# Side-chain edits in a minibinder against Moth_1655

The target is Moth_1655, a protein of the UPF0251 family. Its binding site combines a helical face, where hydrophobic side chains lie among charged ones, with a strand edge available for backbone pairing. All structures and outcomes described here are computed predictions, untested by experiment.

Target sequence, possibly one domain of the protein: MPRPPICRRVEFLPGVTYFKPAAVPLRELEEVVLAVEELEAIRLKDKEGLEQEDCAARMGVSRPTFVRILNSARDKVADALVNGKAIRVEGGYYHLVGPKVRCRRCGHEWEPEQGGKEACPRCGSEELAGRGPGRGRCHRHGRFGEGEH

Starting binder sequence: GPAALAARRQFPFDIMVAALAPIAKGVREGEEEEEEPSEERRRIAAIARRVLRRMRQREGWEVVIVQ

A model of the two together, with the target as the first chain:
């Protein structure tokens, strides 16, 4: 039952990031690649403590898709722990959204609704900061993974 | 600077620490807790518990950000 891929919404970009055994040089380690949306799934569920349905809504995916992403992420973390591998965070199929938007005119900050107007609810200005370029095409392979953040 | 780099490391580190708790319990989303975990899953959980204890003391694992 194939479905077209759903572009995941991600509220935080970590940069080119590794999680690794401390005593072993990075270049000597096998790597497990954790996609950006996989890290986001862990963040929402395990760090923020949101229920599955809320996590899925935040990421703009179905609940079953969220569960698959989260289980994949945890399997990769487990593989790295057991086998002493580095986890490299990069790539994925997502677009960046801010968890908050800030009005450049009056300084008001708020969490925009999905599909809501892009104007400050306090002063009506459309000059906003903190919202990424995630209204366009989804990136299948993140450009921030070009070696330098 | 060093302070900015340390701040960038803290957030991903905290996310990974959070992931260890369900792994240490052998939790898998969408599975019933009543199933007996496999020997492999129990071994993974034991390793994760050990890693989690050490990471609370900032030992054994680290975050590296490539510039």
């Amino acid at each position: 039952m194939p479905r077209p891929p759903i572009c995941r919404r991600v509220e935080f970009l970590p940069g080119v990031t590794y999680f690794k055994p401390a005593a072993v040089p990075l270049r000597e380690l096998e790597e497990v690649v954790l996609a950006v949306e996989e890290l986001e799934a862990i963040r929402l569920k395990d760090k923020e403590g949101l229920e599955q349905e809320d996590c899925a809504a935040r990421m703009g995916v179905s609940r079953p898709t969220f569960v698959r992403i989260l289980n994949s992420a945890r399997d990769k973390v487990a593989d790295a722990l057991v086998n002493g591998k580095a986890i490299r965070v990069e790539g994925g199929y997502y677009h960046l959204v801010g968890p908050k938007v800030r009005c450049r005119r009056c300084g008001h900050e708020w969490e925009p609704e999905q599909g809501g107007k892009e104007a400050c609810p306090r002063c009506g200005s459309e000059e906003l900061a903190g919202r990424g370029p995630g209204r366009g095409r989804c990136h299948r392979h993140g450009r921030f993974g070009e070696g330098e953040h | 600077g060093p302070a900015a780099l340390a701040a960038r490391r803290q957030f991903p580190f905290d996310i990974m620490v959070a992931a260890l708790a369900p792994i240490a319990k052998g939790v898998r989303e969408g599975e019933e807790e009543e199933e007996e975990p496999s020997e492999e899953r129990r071994r993974i959980a034991a390793i994760a518990r050990r890693v989690l204890r050490r990471m609370r003391q900032r030992e054994g694992w680290e975050v590296v950000i490539v510039q």

The 67-residue binder meets the site through two helices, the loop between them and a C-terminal strand. Each variant is built on and compared with the parent sequence, meaning the best design up to that point.

## 1. I15L and E34D

In silico, the affinity of the I15L/E34D variant is on par with that of the parent sequence, and neither edit is kept. In the binder's first helix, I15 rests against target L39, I42 and R43. Leucine, equal in size but differently branched, exchanges target I42 for K47, while binder F11 and D14 lose touch with that lysine. Binder E29 gains a salt bridge to target K45, so gains and losses may balance. Loop position 34 makes no lasting target contact with either side chain.

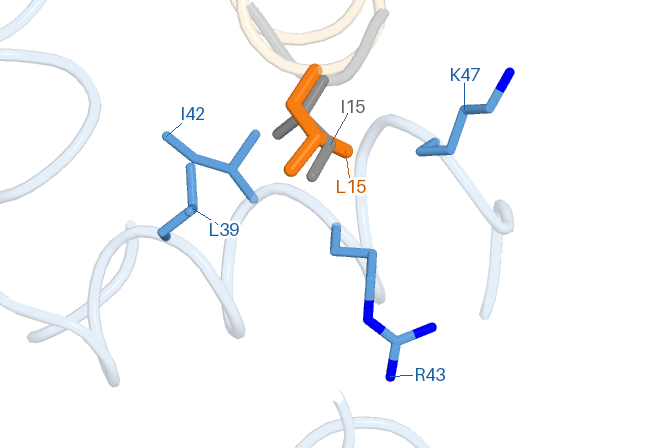
I15L among target L39, I42, R43 and K47, with the old side chain in gray, the new in orange and target residues in blue. The close-ups each come from a single predicted structure, whose polar contacts are dashed; only those that persist from model to model count as bonds in the text.

## 2. A19R and P22Y

A19R and P22Y, applied to this binder, are predicted to yield a far looser binder, and both are discarded. In the parent sequence, first-helix residues A19 and P22 lie against target I42 and R74, respectively. The variant cannot be placed reliably on the target. Two bulky replacements plausibly crowd a closely fitting helix face, although their effects cannot be separated.

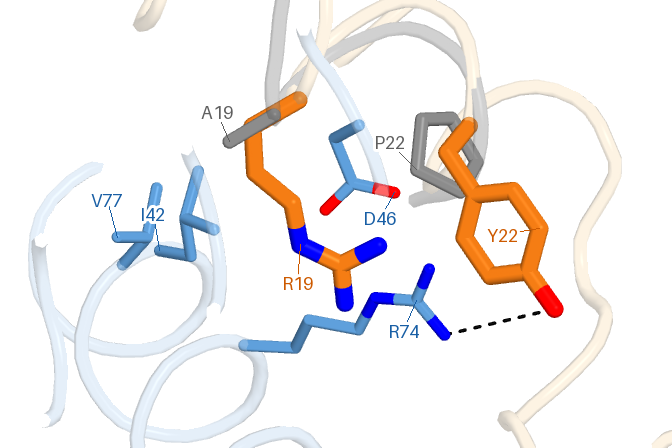
A19R and P22Y beside target I42, D46, R74 and V77.

## 3. D14E and E62R

Per the model, D14E with E62R probably impairs recognition of the target, so the parent sequence stands. In the first helix, the longer E14 turns a packing contact with target K47 into a salt bridge. On the binder's strand, R62 preserves the backbone hydrogen bond to target K20 but loses glutamate's salt bridge to it. Placing a positive charge beside this lysine may cost more than the new bridge returns.

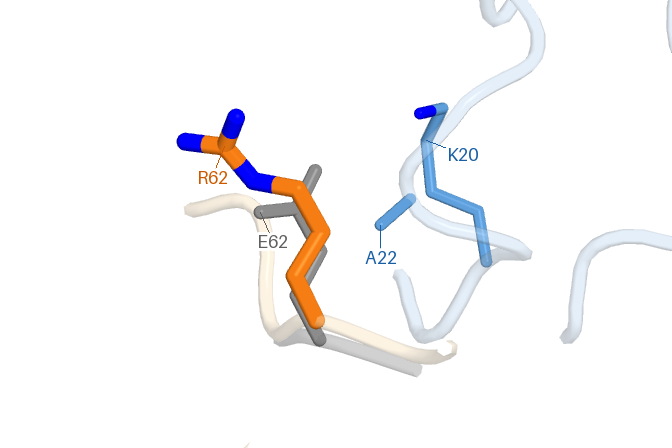
E62R next to target K20 and A22.

## 4. I15Y and R28N

The predicted interaction between the target and the I15Y/R28N variant suffers greatly, and the edits are dropped. Tyrosine at binder position 15 trades target I42 for K47, and nearby binder F11 and P12 change partners, suggesting that the ring is awkward to accommodate. In the loop, R28 touches target N71 and forms a salt bridge with D75, whereas the shorter, neutral asparagine holds neither. Either edit could account for the decline.

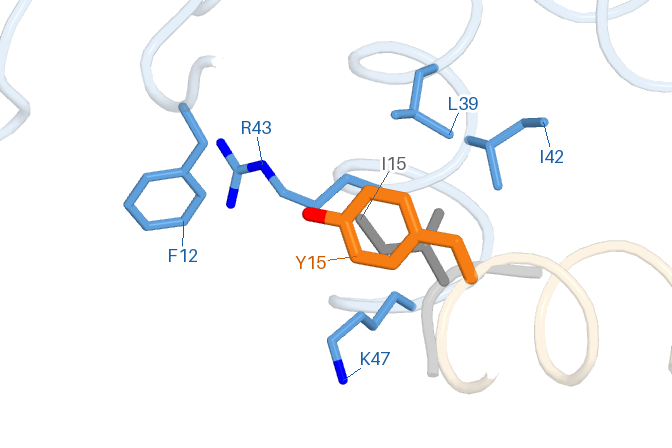
I15Y surrounded by target F12, L39, I42, R43 and K47.

## 5. M16I and E29R

In silico, the affinity of the M16I/E29R variant declines sharply relative to the parent sequence, which is retained. First-helix M16 originally lies against target F19. Loop residue E29 forms a salt bridge with target R74, hydrogen-bonds to Q52 and N71, and touches L70. No dependable binding arrangement emerges for the variant. Charge reversal beside target R74 is a likely cause, though a β-branched isoleucine in the helix may contribute.

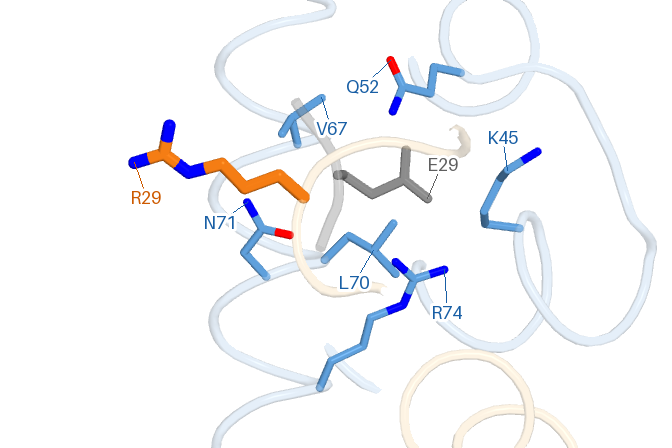
E29R with target K45, Q52, V67, L70, N71 and R74.

## 6. I15K and A19G

I15K and A19G together are expected to yield a much looser binder, and neither is carried forward. Binder I15 and A19 both cover target I42 in the parent sequence, but the variant's position on the target is uncertain. Lysine brings a charge to a largely nonpolar contact, while glycine removes a methyl group and tends to destabilize helices. Both could unsettle the first helix.

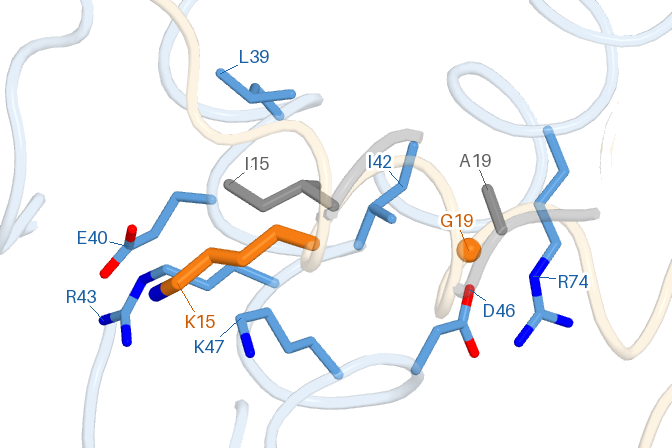
I15K and A19G, with the variant superimposed on the parent sequence's pose, near target L39, I42, R43, D46 and K47.

## 7. F11V and E62D

Per the model, F11V with E62D probably leaves recognition intact, and the parent sequence is unchanged. First-helix F11 reaches target F12, R43 and K47, while the smaller valine reaches only F12. Binder D62 keeps the backbone bond to target K20 but not the salt bridge, and binder E29 gains a bridge to target K45. Read alongside variant 3, this suggests that avoiding a positive charge at position 62 matters more than the bridge itself.

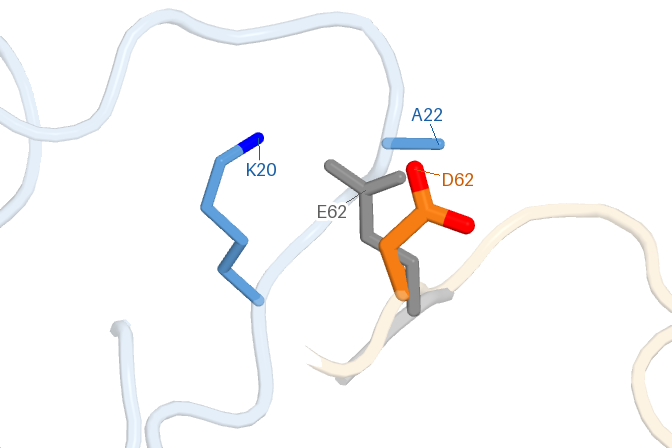
E62D next to target K20 and A22.

## 8. I47V and M55L

The modelled interaction with the I47V/M55L variant is essentially unaffected, and the edits are not adopted. Both lie in the binder's second helix and keep their partners, target V82 for position 47 and target F19 for position 55. Elsewhere, some packing on target V77 and V82 disappears, while binder R8 gains a hydrogen bond to the backbone of target G15. This helix appears to tolerate these conservative hydrophobic exchanges.

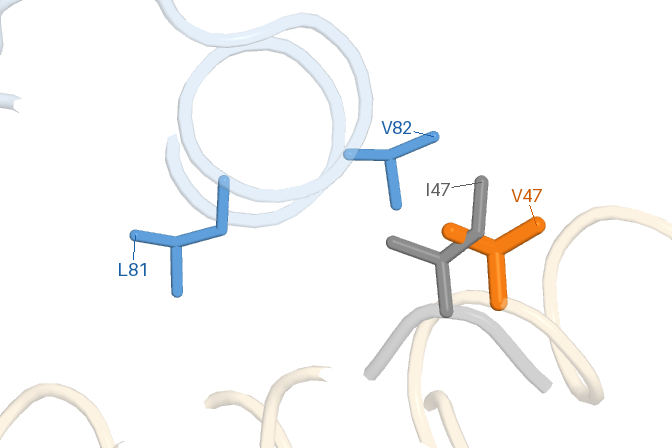
I47V beside target L81 and V82.

## 9. F11Y and E34D

In silico, the affinity of the F11Y/E34D variant improves over the parent sequence, and both edits are carried forward. Binder Y11 retains phenylalanine's packing against target F12, R43 and K47 and adds hydrogen bonds to R43 and E48. A ring bearing a hydroxyl seems well suited to this partly charged surface. Binder E29 also gains the bridge to target K45. Position 34 still has no stable partner, and E34D brings no evident gain in variant 1, so tyrosine is the likelier contributor, although it is not tested alone.

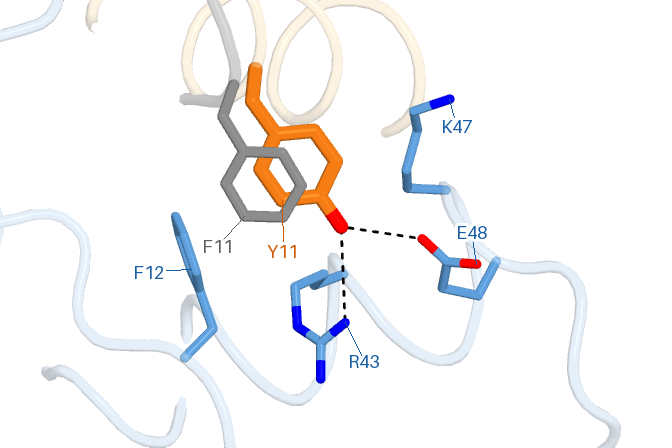
F11Y among target F12, R43, K47 and E48.

## 10. I15V and I47L

I15V and I47L, applied to the new parent sequence, yield a far looser binder in the prediction and are set aside. Binder V15 keeps target I42 and R43 and picks up L39, but no longer reaches F12 or K47. Nearby, binder Y11 loses target K47 and its hydrogen bond to E48. Binder L47 touches target V82 just as isoleucine does. The contact changes point toward the shortened side chain at position 15, without excluding a cost from I47L.

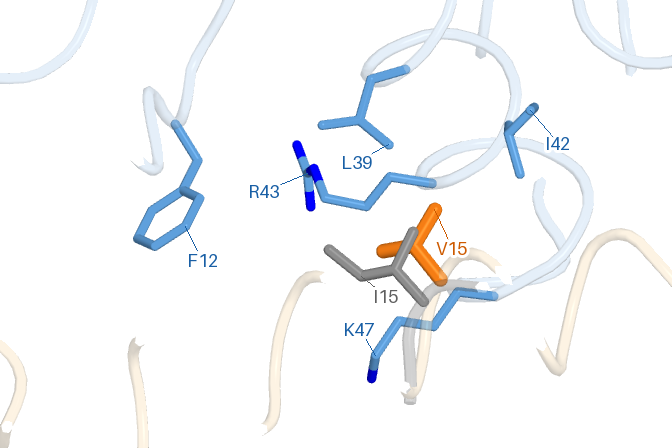
I15V among target F12, L39, I42, R43 and K47.

## 11. P22D and W61K

Per the model, P22D with W61K probably impairs recognition severely, and neither edit is kept. On the binder's strand, W61 spreads across target F19, K20, P21, A80 and L81, a mostly nonpolar patch that a slender, charged lysine is unlikely to fill. Binder P22 lies against target R74, where aspartate could in principle form a salt bridge, but the variant has no trustworthy placement in which to check this. Loss of the tryptophan is a plausible explanation, though not an isolated one.

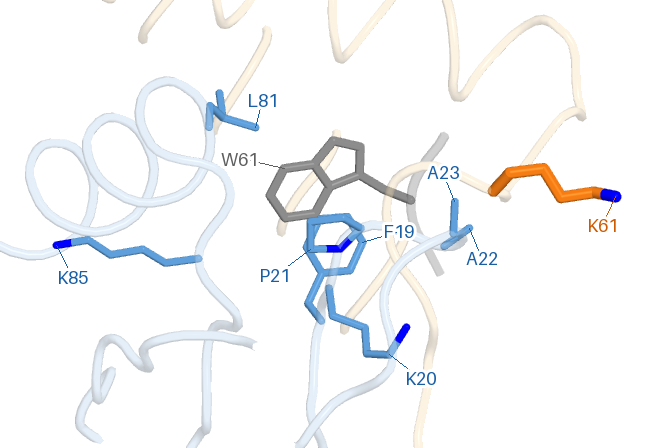
W61K, with the variant superimposed on the parent sequence's pose, near target F19, K20, P21 and L81.

## 12. P12L and V27R

The computed interaction with the P12L/V27R variant benefits, and this variant becomes the parent sequence. First-helix P12 has no persistent contact beforehand, whereas leucine reaches target T17 and V89. In the loop, V27 only grazes target R74, and arginine finds no steady partner. Binder R8 now hydrogen-bonds to the backbone of target L13, P14 and G15, although binder Y11 gives up target F12, K47 and its hydrogen bond to R43. Replacing proline may both add hydrophobic contact and regularize the helix near R8, but a contribution from V27R remains possible.

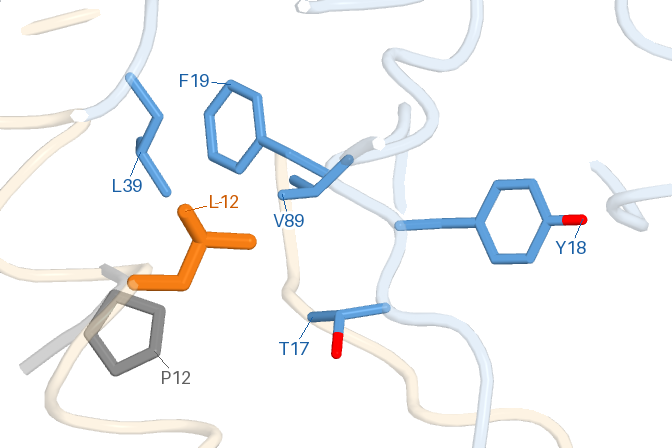
P12L with target T17, Y18, F19, L39 and V89.

## 13. I15L and E62F

In silico, the affinity of the I15L/E62F variant falls far below that of the parent sequence, which stays in place. Binder L15 again lacks the contact with target I42. Binder F62 settles against target F19, K20, P21 and L81, but loses both the salt bridge and the backbone hydrogen bond to K20. Binder R8 also loses hydrogen bonds to target P14, G15 and T17. Since I15L is tolerated in variant 1, disturbed strand pairing is the more probable cause.

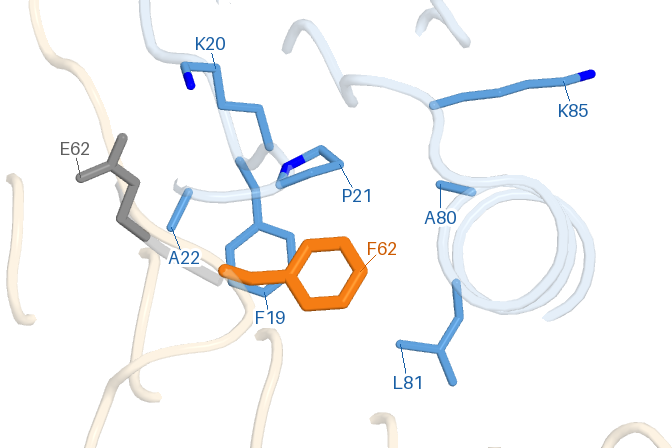
E62F near target F19, K20, P21, A22 and L81.

## 14. I15L and V64I

I15L and V64I are predicted to yield a binder equivalent to the parent sequence, and they are not retained. Binder L15 gives up target I42 while keeping L39, R43 and K47. On the strand, I64 preserves valine's backbone bond to target Y18 and its packing on Y18 and K20, and extends to target L26 without net benefit. This further tolerance of I15L strengthens the case against E62F in variant 13.

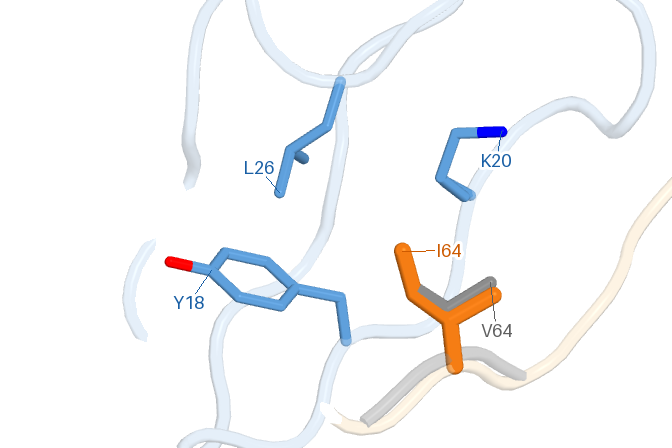
V64I beside target Y18, K20 and L26.

## 15. Y11M and M55L

Per the model, Y11M with M55L probably impairs recognition, and both are dropped. Binder Y11 now lies against target R43 and Y93, whereas methionine touches only target F12. Binder R8 again loses hydrogen bonds to target P14, G15 and T17. Binder L55 keeps target F19, as in variant 8, so suspicion falls on Y11M. Because valine is tolerated here in variant 7, the ring may matter chiefly in this later context, where it could help position R8.

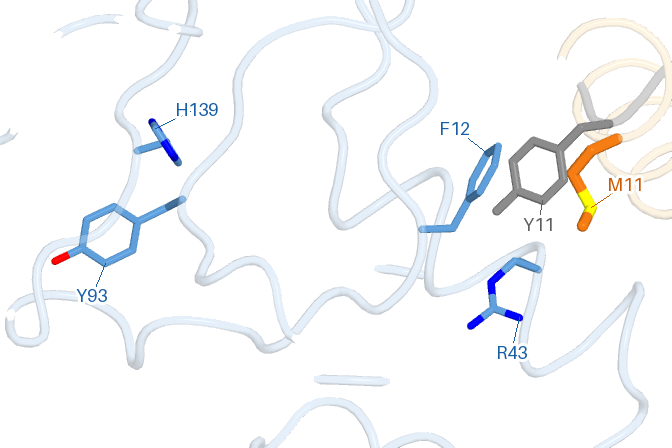
Y11M with target F12, R43, Y93 and H139.

## 16. D14N and E29R

The predicted interaction with the D14N/E29R variant suffers heavily, and the parent sequence stands. Binder position 14 only brushes target K47 with either side chain. Binder E29, by contrast, forms salt bridges with target K45 and R74, hydrogen-bonds to Q52 and N71, and lies against V67 and L70. Arginine maintains none of these contacts. Together with variant 5, this suggests that the basic pocket disfavors a positive charge, although E29R is never tested alone.

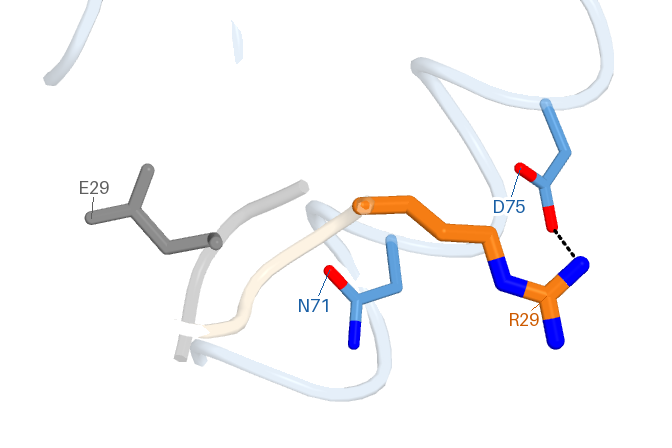
E29R, with the parent binder superimposed on the variant's pose, near target N71 and D75.

## The resulting design and the target's preferences

The best design overall is variant 12, which carries F11Y, P12L, V27R and E34D. It is predicted to bind far better than the starting design, and its interface is modelled with confidence.

Final binder sequence: GPAALAARRQYLFDIMVAALAPIAKGRREGEEEDEEPSEERRRIAAIARRVLRRMRQREGWEVVIVQ

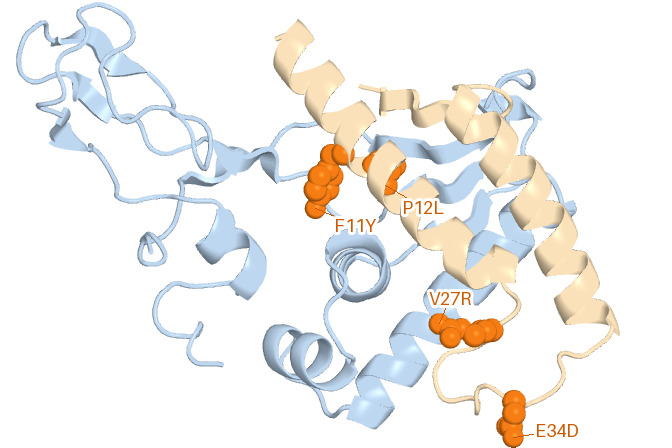
The whole final complex, with the target in pale blue, the binder in pale orange and side chains that differ from the start as orange spheres.

In the binder's first helix, the predictions favor arginine at 8 to hydrogen-bond with the target backbone, tyrosine at 11 against target R43 and Y93, and leucine at 12 against target T17 and V89. Position 15 suits isoleucine or leucine, while every variant with a smaller, aromatic or charged residue there fares much worse. Positions 19 and 22 appear best left as alanine and proline.

In the loop, the predictions favor complementary charges, with binder E29 between target K45 and R74 and binder R28 facing target D75. The second helix supplies nonpolar side chains at 44, 47, 51 and 55 to cover target V82, L81 and F19. The strand pairs with the target backbone through positions 62, 64 and 66, preferably with tryptophan at 61, an acidic residue at 62 and valine or isoleucine at 64.

Because the edits come in pairs, these individual preferences remain inferences. Within that limit, the predictions argue against positive charge at binder positions 29 and 62, bulky residues at 19 and 22, removal of the ring at 61, and any edit that sacrifices strand pairing for extra hydrophobic contact.